Antibody Fv variants against an ABM domain-containing protein

The target was an ABM domain-containing protein: MMAQTPEPPYYAVIFTSLRTDGDQGYAEAAERMVELAREQPGFLGVESARGEDGLGITVSYWASEAAILAWKHHPEHSAIRERGRSTWYAACNTRVCKVERAYEFKQ

The starting Fv, with heavy (H:) and light (L:) chains each numbered sequentially: VH: QVQLQESGPGLVKPSQTLSLTCSFSGFSESLDVRNMGWIRQPSGKGLEWLAYISKSDNTFYNPSLKSRLTISKDTSKNQVSLKITSVTAADTAVYFCARIGNNSFDYWGQGTLVTVSS VL: DIQMTQSTSSLSASVGDRVTITCRASQRVNAVLAWYQQKPGKAVKLLIYYATRLQSGVPSRFSGSGSGTDYTLTISSLQQEDFATYFCQQGVDNPQTFGQGTKLEIK

Predicted starting complex, target first:
């Protein structure tokens, strides 16, 4: 499902990861994190996809850098991030971006 | 079609607890009690956000009234409730419930007047 | 807290006029701003969200613009049913806050 965002500028957080084998509670945790993120001040939307090779990309959209920082330090999110580094991900990275321009098309 | 209807006591005496209920209709699925909030408007004054409750049952309160407010929901009845303890004349207002979407209040009830009077 | 100021409390206009209503935030709200219409005895109606996006079912004569701290609601050709009070609201941070309203009256 595509995120609906305001006109730029705003921020995007790109989380790219490579999964280890097995679910190990990942699907439930991922759903919970999306639900919690939607409730955070400054949250604008989220989009996610994961390929069969275990490569996944999640982009979350935020109104400010302060909102991103507050979400990073949310206790449940912090715990899940630690669990990801120990269990779910063989590798991951995070990129914080400012969105300067955005364009939409709909059939 | 989404419709929201507030229900309240009309008249409440000072120091009592004000209880409000918001009922929902027109949702095609039981997803209808997602992110819901309460807003009030004293006569001739602006709108004041009071509280909201999320789909995951997290609650958020206006800090100016936080100690007096309780928001809750009953998904089996498609209802959201607000309680305000220790009311005074300053709590006299029209009370609205509203659904939250896209960081805004996209559907509102008609409002219910509550008067706090001795 | 983010204060929302509508400098004009009331405005007189005639059917067919182009009307603008302004709203200023005490800090940047980055287009996370909504406009509402309130008529006596009626439910409050969302007109514009994310500063520029028209809510479904709202006539195209309504439009929103602005960025940062300064936002405008425009009615391009005023109709009889548009006489009402108009509020802005920021949705970027809690507590959620509204402007004090601009009453649009028939001249």
């Amino acid at each position: 499902m595509m995120a609906q965002t305001p006109e730029p500028p705003y921020y995007a957080v790109i989380f790219t990861s490579l999964r280890t084998d097995g679910d190990q509670g990942y699907a439930e945790a991922a759903e919970r994190m999306v639900e919690l993120a939607r409730e955070q001040p400054g949250f604008l939307g989220v989009e996610s996809a994961r390929g069969e090779d275990g490569l996944g990309i999640t982009v979350s959209y935020w109104a400010s850098e302060a909102a991103i920082l507050a979400w990073k330090h949310h206790p449940e999110h912090s715990a899940i991030r630690e669990r990801g580094r120990s269990t779910w991900y063989a590798a991951c990275n995070t990129r914080v971006c400012k969105v300067e321009r955005a364009y939409e098309f709909k059939q | 079609q989404v419709q929201l209807q507030e229900s309240g006591p009309g008249l409440v005496k000072p120091s009592q607890t004000l209880s409000l209920t918001c009922s929902f209709s027109g949702f095609s699925e039981s997803l209808d009690v997602r992110n819901m909030g309460w807003i009030r408007q004293p006569s001739g004054k602006g709108l004041e956000w009071l509280a909201y409750i999320s789909k995951s049952d997290n609650t958020f309160y206006n800090p100016s009234l936080k100690s007096r407010l309780t928001i809750s929901k009953d998904t089996s009845k498609n209802q959201v409730s607000l309680k305000i303890t220790s009311v005074t004349a300053a709590d006299t207002a029209v009370y609205f419930c509203a659904r939250i979407g896209n960081n805004s209040f996209d559907y509102w009830g008609q409002g219910t007047l509550v008067t706090v009077s001795s | 807290d983010i204060q929302m100021t509508q400098s004009t409390s009331s405005l007189s206009a005639s059917v067919g006029d182009r009307v603008t209503i302004t709203c200023r935030a005490s800090q940047r709200v980055n287009a996370v701003l909504a406009w509402y219409q309130q008529k006596p005895g009626k439910a409050v109606k969302l007109l514009i969200y994310y500063a520029t996006r028209l809510q479904s079912g709202v006539p195209s004569r309504f439009s929103g613009s602005g960025s940062g701290t300064d936002y405008t609601l425009t009615i391009s050709s005023l109709q009889q049913e548009d006489f009402a009070t108009y509020f802005c609201q920021q949705g970027v941070d809690n507590p959620q806050t509204f402007g004090q309203g601009t009453k649009l009256e028939i001249k």

All structures and binding outcomes here were computed, not measured.

Round 1 made the substitution L:A31N, and predicted binding was stronger. The starting Fv could not be placed reliably on the target, whereas L:Asn31, in CDR-L1, hydrogen bonded to the backbone of target loop residues Glu7 and Pro8. An amide offers hydrogen bonds that a methyl group cannot, which probably helped anchor the binder. This variant became the template.

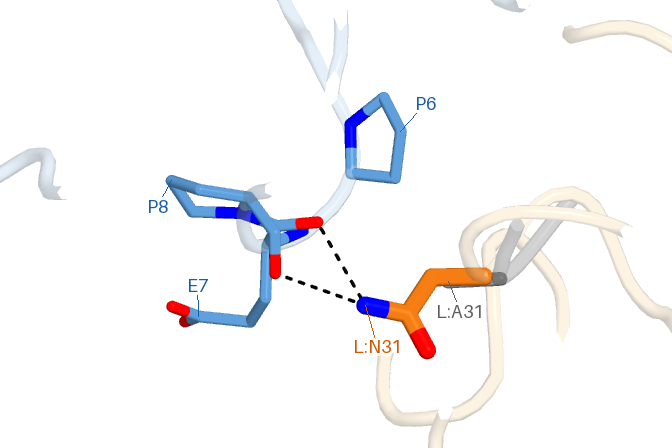
L:A31N beside target Pro6, Glu7 and Pro8, with the old side chain gray, the new one orange and target residues blue. Dashes in these pictures mark polar contacts in a single prediction; the text follows the consensus of the predictions, so the two can differ.

Round 2 tried L:N94I, with a positive predicted effect. In CDR-L3, L:Asn94 had only grazed target Pro41, while isoleucine packed against it, a plausible match for the nonpolar ring. Elsewhere, H:Phe60 settled against the same proline and H:Asn103 gained a hydrogen bond to the backbone of target Gly42, although L:Arg53 lost a salt bridge to target Glu104. The substitution was kept.

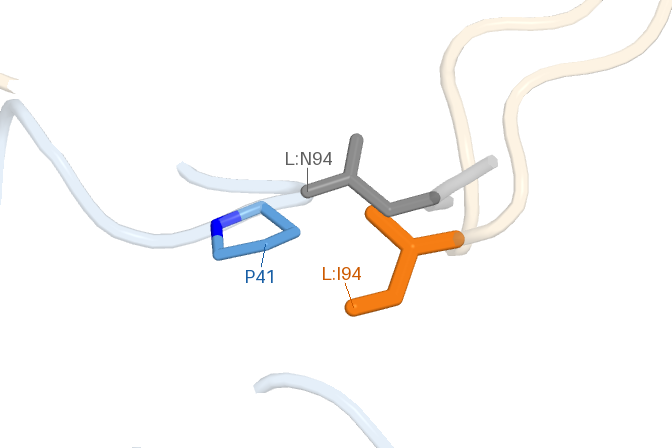
L:N94I beside target Pro41.

In round 3, H:L31S + L:T52N scored above the template, and both were carried forward. Neither leucine nor serine at H:31, in CDR-H1, held a lasting target contact. In CDR-L2, L:Asn52 brushed target Glu7, where threonine had made no consistent contact, and H:Asn58 lost a hydrogen bond to target Glu39. These changes did not explain the gain.

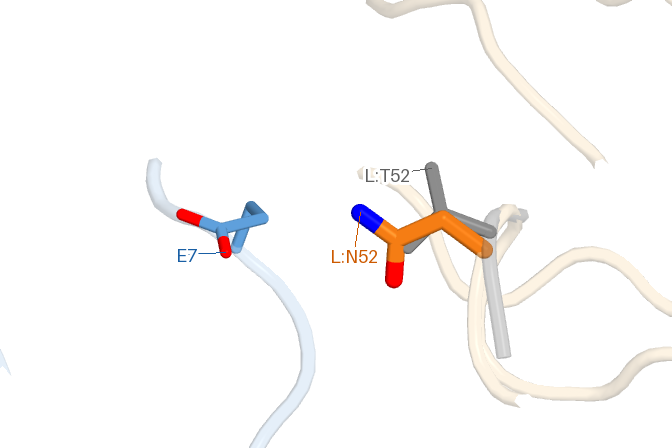
L:T52N beside target Glu7.

Round 4 combined H:K55R + H:N103D, and predicted binding was much weaker. No reliable placement remained. In the template, H:Lys55 of CDR-H2 only skimmed target Glu39, but H:Asn103 of CDR-H3 hydrogen bonded to the backbone of target Gly42 and Phe43. Aspartate replaces the amide's donor group with a negative charge, a possible cause, although this round did not separate the two substitutions. The pair was dropped.

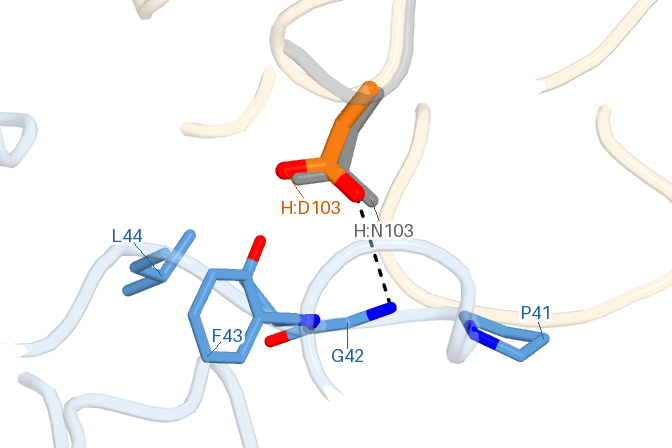
H:N103D beside target Pro41, Gly42, Phe43 and Leu44.

Round 5, H:S31W, left predicted binding about the same. Like serine, tryptophan found no stable contact with the target, so its large ring apparently added nothing to the interface. The template kept serine.

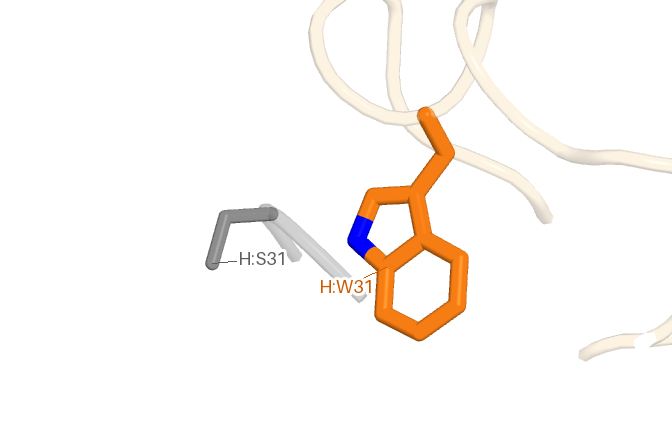
H:S31W, with the old binder laid onto the new pose and no target residue close enough to draw.

Round 6 tested L:R53Y + L:G91A, which scored below the template and was set aside. L:Arg53 of CDR-L2 had hydrogen bonded to the backbone of target Thr5 and, in this template, again formed a salt bridge with target Glu104. Tyrosine kept the backbone bond and rested against target Gln4, but lacked the charge. In CDR-L3, L:Ala91 touched target Gly42 as lightly as glycine had, while H:Asn103 lost its bond to that residue. Either loss could have contributed.

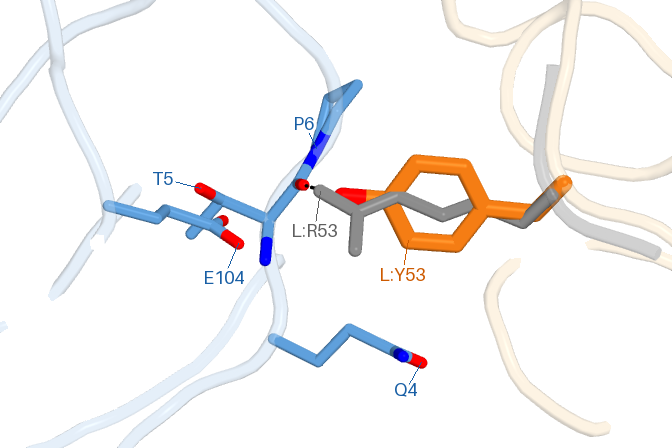
L:R53Y beside target Gln4, Thr5, Pro6 and Glu104.

For H:R34Y in round 7, the predicted effect was neutral. H:Arg34 of CDR-H1 had sat near another positive charge, target Arg38. Tyrosine removed that potential repulsion but made no persistent contact of its own, suggesting that the neighbouring charges cost little. Arginine stayed.

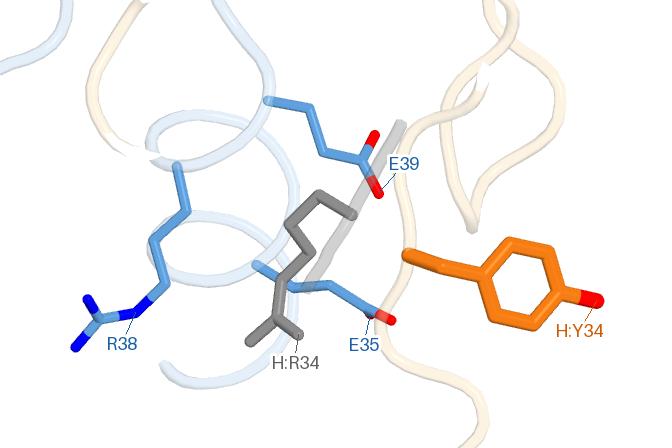
H:R34Y beside target Glu35, Arg38 and Glu39.

Round 8 paired H:R34Q + L:N30L, and the modelled interaction got far weaker. The binding position became uncertain, and the pair was discarded. L:Asn30 of CDR-L1 had hydrogen bonded to the backbone of target Ala63, which a leucine side chain cannot do. Since H:Arg34 had just tolerated replacement, the light-chain substitution was the likelier cause, though glutamine was not tested alone.

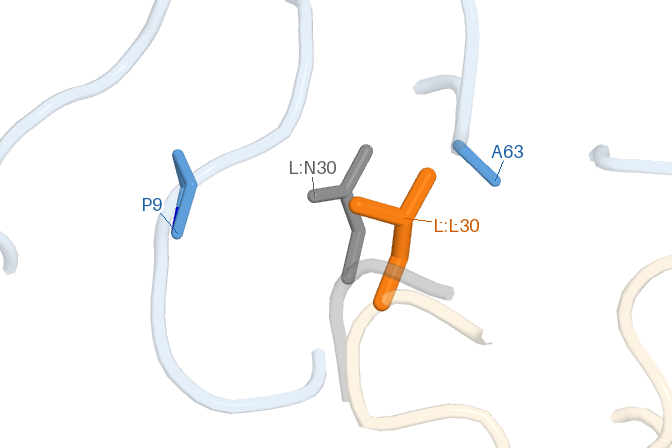
L:N30L beside target Pro9 and Ala63.

Round 9, H:F60L + L:N30I, scored far below the template, again without a dependable placement. It removed both the CDR-H2 aromatic ring that lay against target Pro41 and the amide that bonded to target Ala63. A second large drop with a nonpolar residue at L:30 fitted a need for hydrogen bonding there, but losing H:Phe60 may also have mattered. Neither was kept.

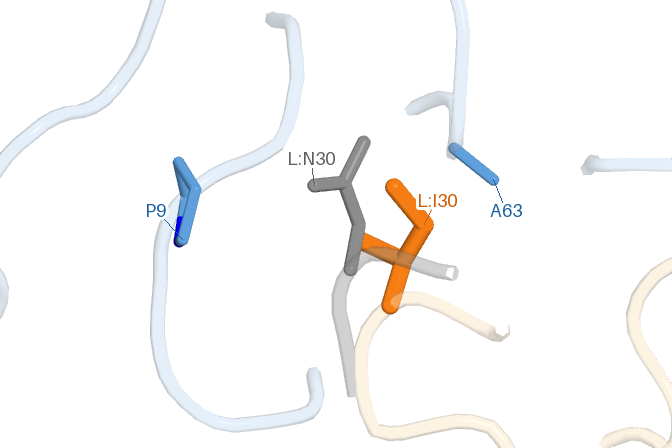
L:N30I beside target Pro9 and Ala63.

Round 10 made H:N103Y alone, and the predicted effect was strongly negative. The backbone bonds to target Gly42 and Phe43 gave way to a complex with no well-defined arrangement. Tyrosine was probably too large to sit where the short amide had met this loop. Asparagine was retained.

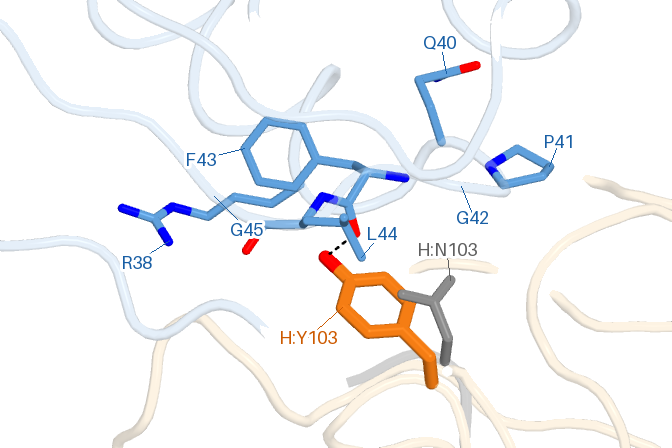
H:N103Y beside target Arg38 and the stretch from Gln40 to Gly45.

In round 11, H:K55R + H:I100V scored about level with the template and was not adopted. Arginine made only glancing contact with target Glu39, as lysine had. At H:100 in CDR-H3, neither isoleucine nor valine engaged the target consistently, so both conservative substitutions appeared peripheral.

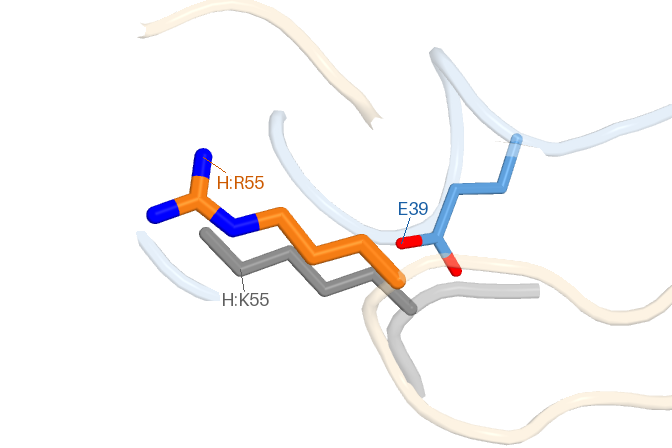
H:K55R beside target Glu39.

Round 12 took H:K55R by itself, and predicted binding was essentially unchanged. Arginine brushed target Glu35 as well as Glu39 but formed no salt bridge with either, and the template kept lysine. This neutral result pointed to H:N103D as the likely source of the drop in round 4.

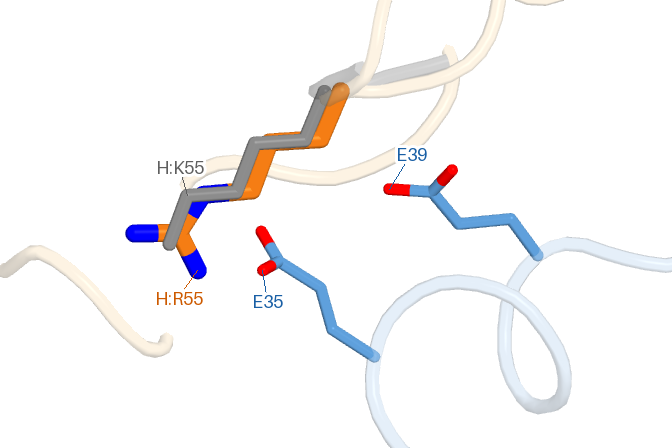
H:K55R beside target Glu35 and Glu39.

With H:K55A + H:S56T in round 13, the modelled interaction got weaker. H:Ser56 of CDR-H2 had hydrogen bonded to Arg32 and Glu39 on a target helix. Threonine kept the Glu39 bonds and packed against target Glu35, Leu36 and Glu39, but lost the bond to Arg32. The H:Ala55 backbone also bonded to Glu39, and L:Val92 came to rest on target Ala63. Removing a positive charge near two glutamates may have outweighed these added contacts, but the cause was not isolated. The template stood.

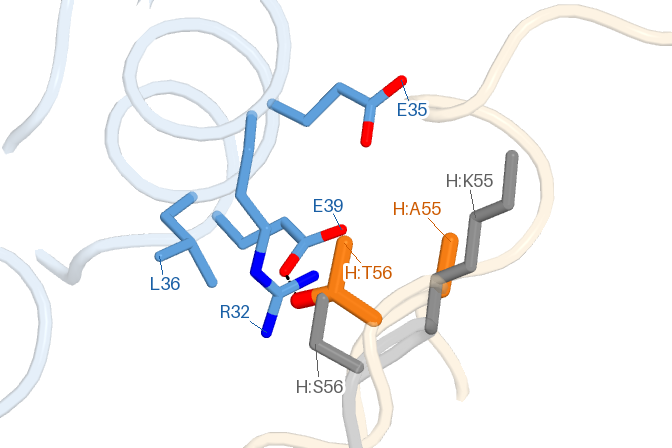
H:K55A + H:S56T beside target Arg32, Glu35, Leu36 and Glu39.

Round 14 introduced H:N58S + L:Q96W, and predicted binding was stronger. In CDR-H2, H:Asn58 had lightly touched target Leu36, Glu39 and His74, while serine reached only His74. In CDR-L3, L:Gln96 had lacked a regular partner, but tryptophan packed against target Pro41. H:Tyr52 also closed onto that proline and L:Asp93 gained a hydrogen bond to target Ser64, while H:Ser56 lost its bond to target Arg32. Enclosing proline with aromatic rings was a plausible benefit, though the gain belonged to the pair. Both entered the template.

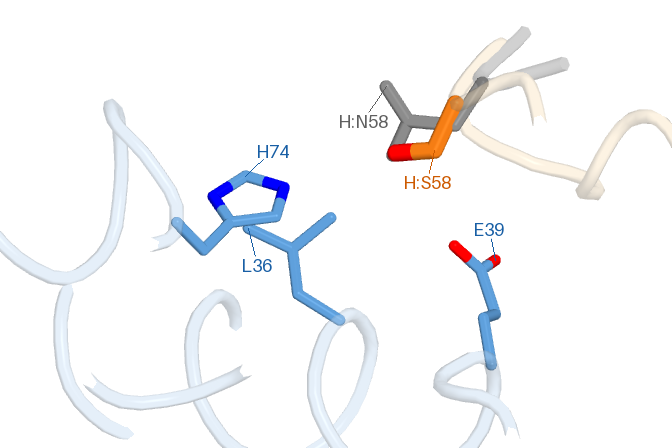
H:N58S beside target Leu36, Glu39 and His74.

Round 15, H:E29F + L:V92A, had a positive predicted effect and was carried forward. Neither residue at H:29, in CDR-H1, held on to the target. In CDR-L3, alanine traded valine's packing against target Ala63 for light contact with Gly42, Ala63 and Ser64. Meanwhile, the H:Ser31 backbone gained a hydrogen bond to target Arg38, and H:Arg34 packed against target Glu35 and bonded to its backbone. The benefit may thus have been indirect, through better seating of CDR-H1 on the helix.

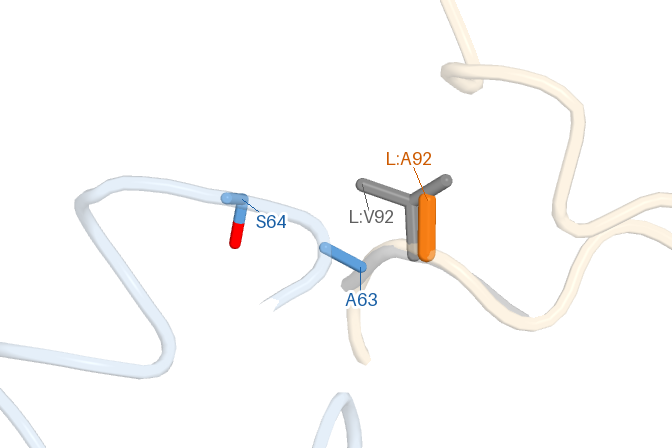
L:V92A beside target Ala63 and Ser64.

Round 16 tried L:N31D + L:D93G, and predicted binding was weaker. L:Asp31 only grazed target Pro6 and Glu7, losing asparagine's backbone bonds to Glu7 and Pro8, presumably because a carboxylate cannot donate to carbonyl oxygens. Glycine at L:93 also gave up the bond to target Ser64. Both losses may have counted, and neither substitution was retained.

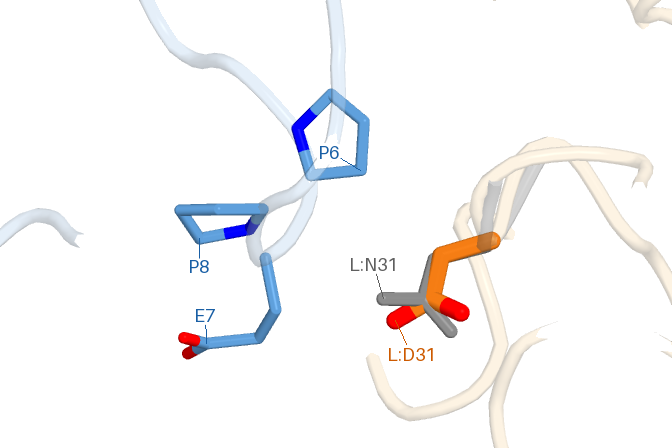
L:N31D beside target Pro6, Glu7 and Pro8.

In round 17, H:N35P scored below the template and was dropped. H:Asn35 of CDR-H1 had packed against target Glu39 and hydrogen bonded to its backbone, whereas proline made no lasting contact. The helix contacts that H:Ser31 and H:Arg34 had gained in round 15 also disappeared, suggesting that proline's constrained backbone reshaped the loop.

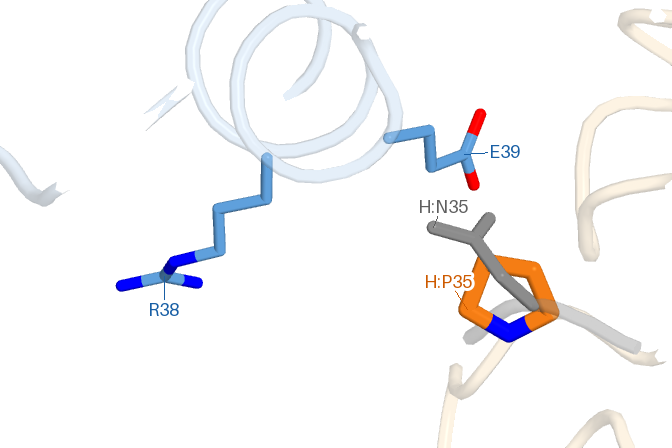
H:N35P beside target Arg38 and Glu39.

The best design overall came from round 15 and carried H:E29F + H:L31S + H:N58S + L:A31N + L:T52N + L:V92A + L:N94I + L:Q96W. Its predicted binding was far stronger than that of the start, and its interface was modelled with confidence.

Its sequence was: VH: QVQLQESGPGLVKPSQTLSLTCSFSGFSFSSDVRNMGWIRQPSGKGLEWLAYISKSDSTFYNPSLKSRLTISKDTSKNQVSLKITSVTAADTAVYFCARIGNNSFDYWGQGTLVTVSS VL: DIQMTQSTSSLSASVGDRVTITCRASQRVNNVLAWYQQKPGKAVKLLIYYANRLQSGVPSRFSGSGSGTDYTLTISSLQQEDFATYFCQQGADIPWTFGQGTKLEIK

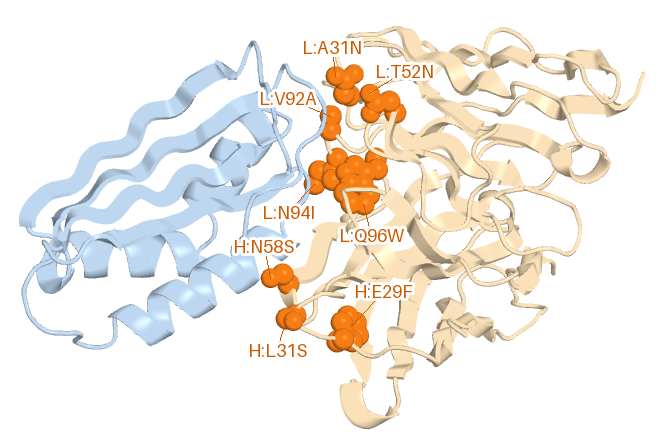
The whole final complex, with the target pale blue, the binder pale orange and side chains that differ from the start as orange spheres.

The predictions favored a binder that surrounded target Pro41 with nonpolar and aromatic side chains, here L:Ile94, L:Trp96, H:Tyr52 and H:Phe60. They also favored short, neutral amides against the target's loop backbone: H:Asn103 at Gly42 and Phe43, L:Asn31 at Glu7 and Pro8, and L:Asn30 at Ala63. On the target helix, Glu39 was held by the small polar residues H:Asn35, H:Ser54 and H:Ser56, while H:Arg34, replaceable in an earlier template, formed salt bridges with Glu35 and Glu39. L:Tyr50 and L:Arg53 met the target around Thr5, and L:Asp93 bonded to target Ser64.

The clearest things to avoid were tyrosine at H:103 and proline at H:35, each tested alone. Paired substitutions also argued against aspartate at H:103 and, less certainly, against nonpolar residues at L:30, aspartate at L:31, and giving up H:Phe60, L:Arg53 or L:Asp93. Extra bulk at H:31 and arginine for lysine at H:55 brought no predicted benefit.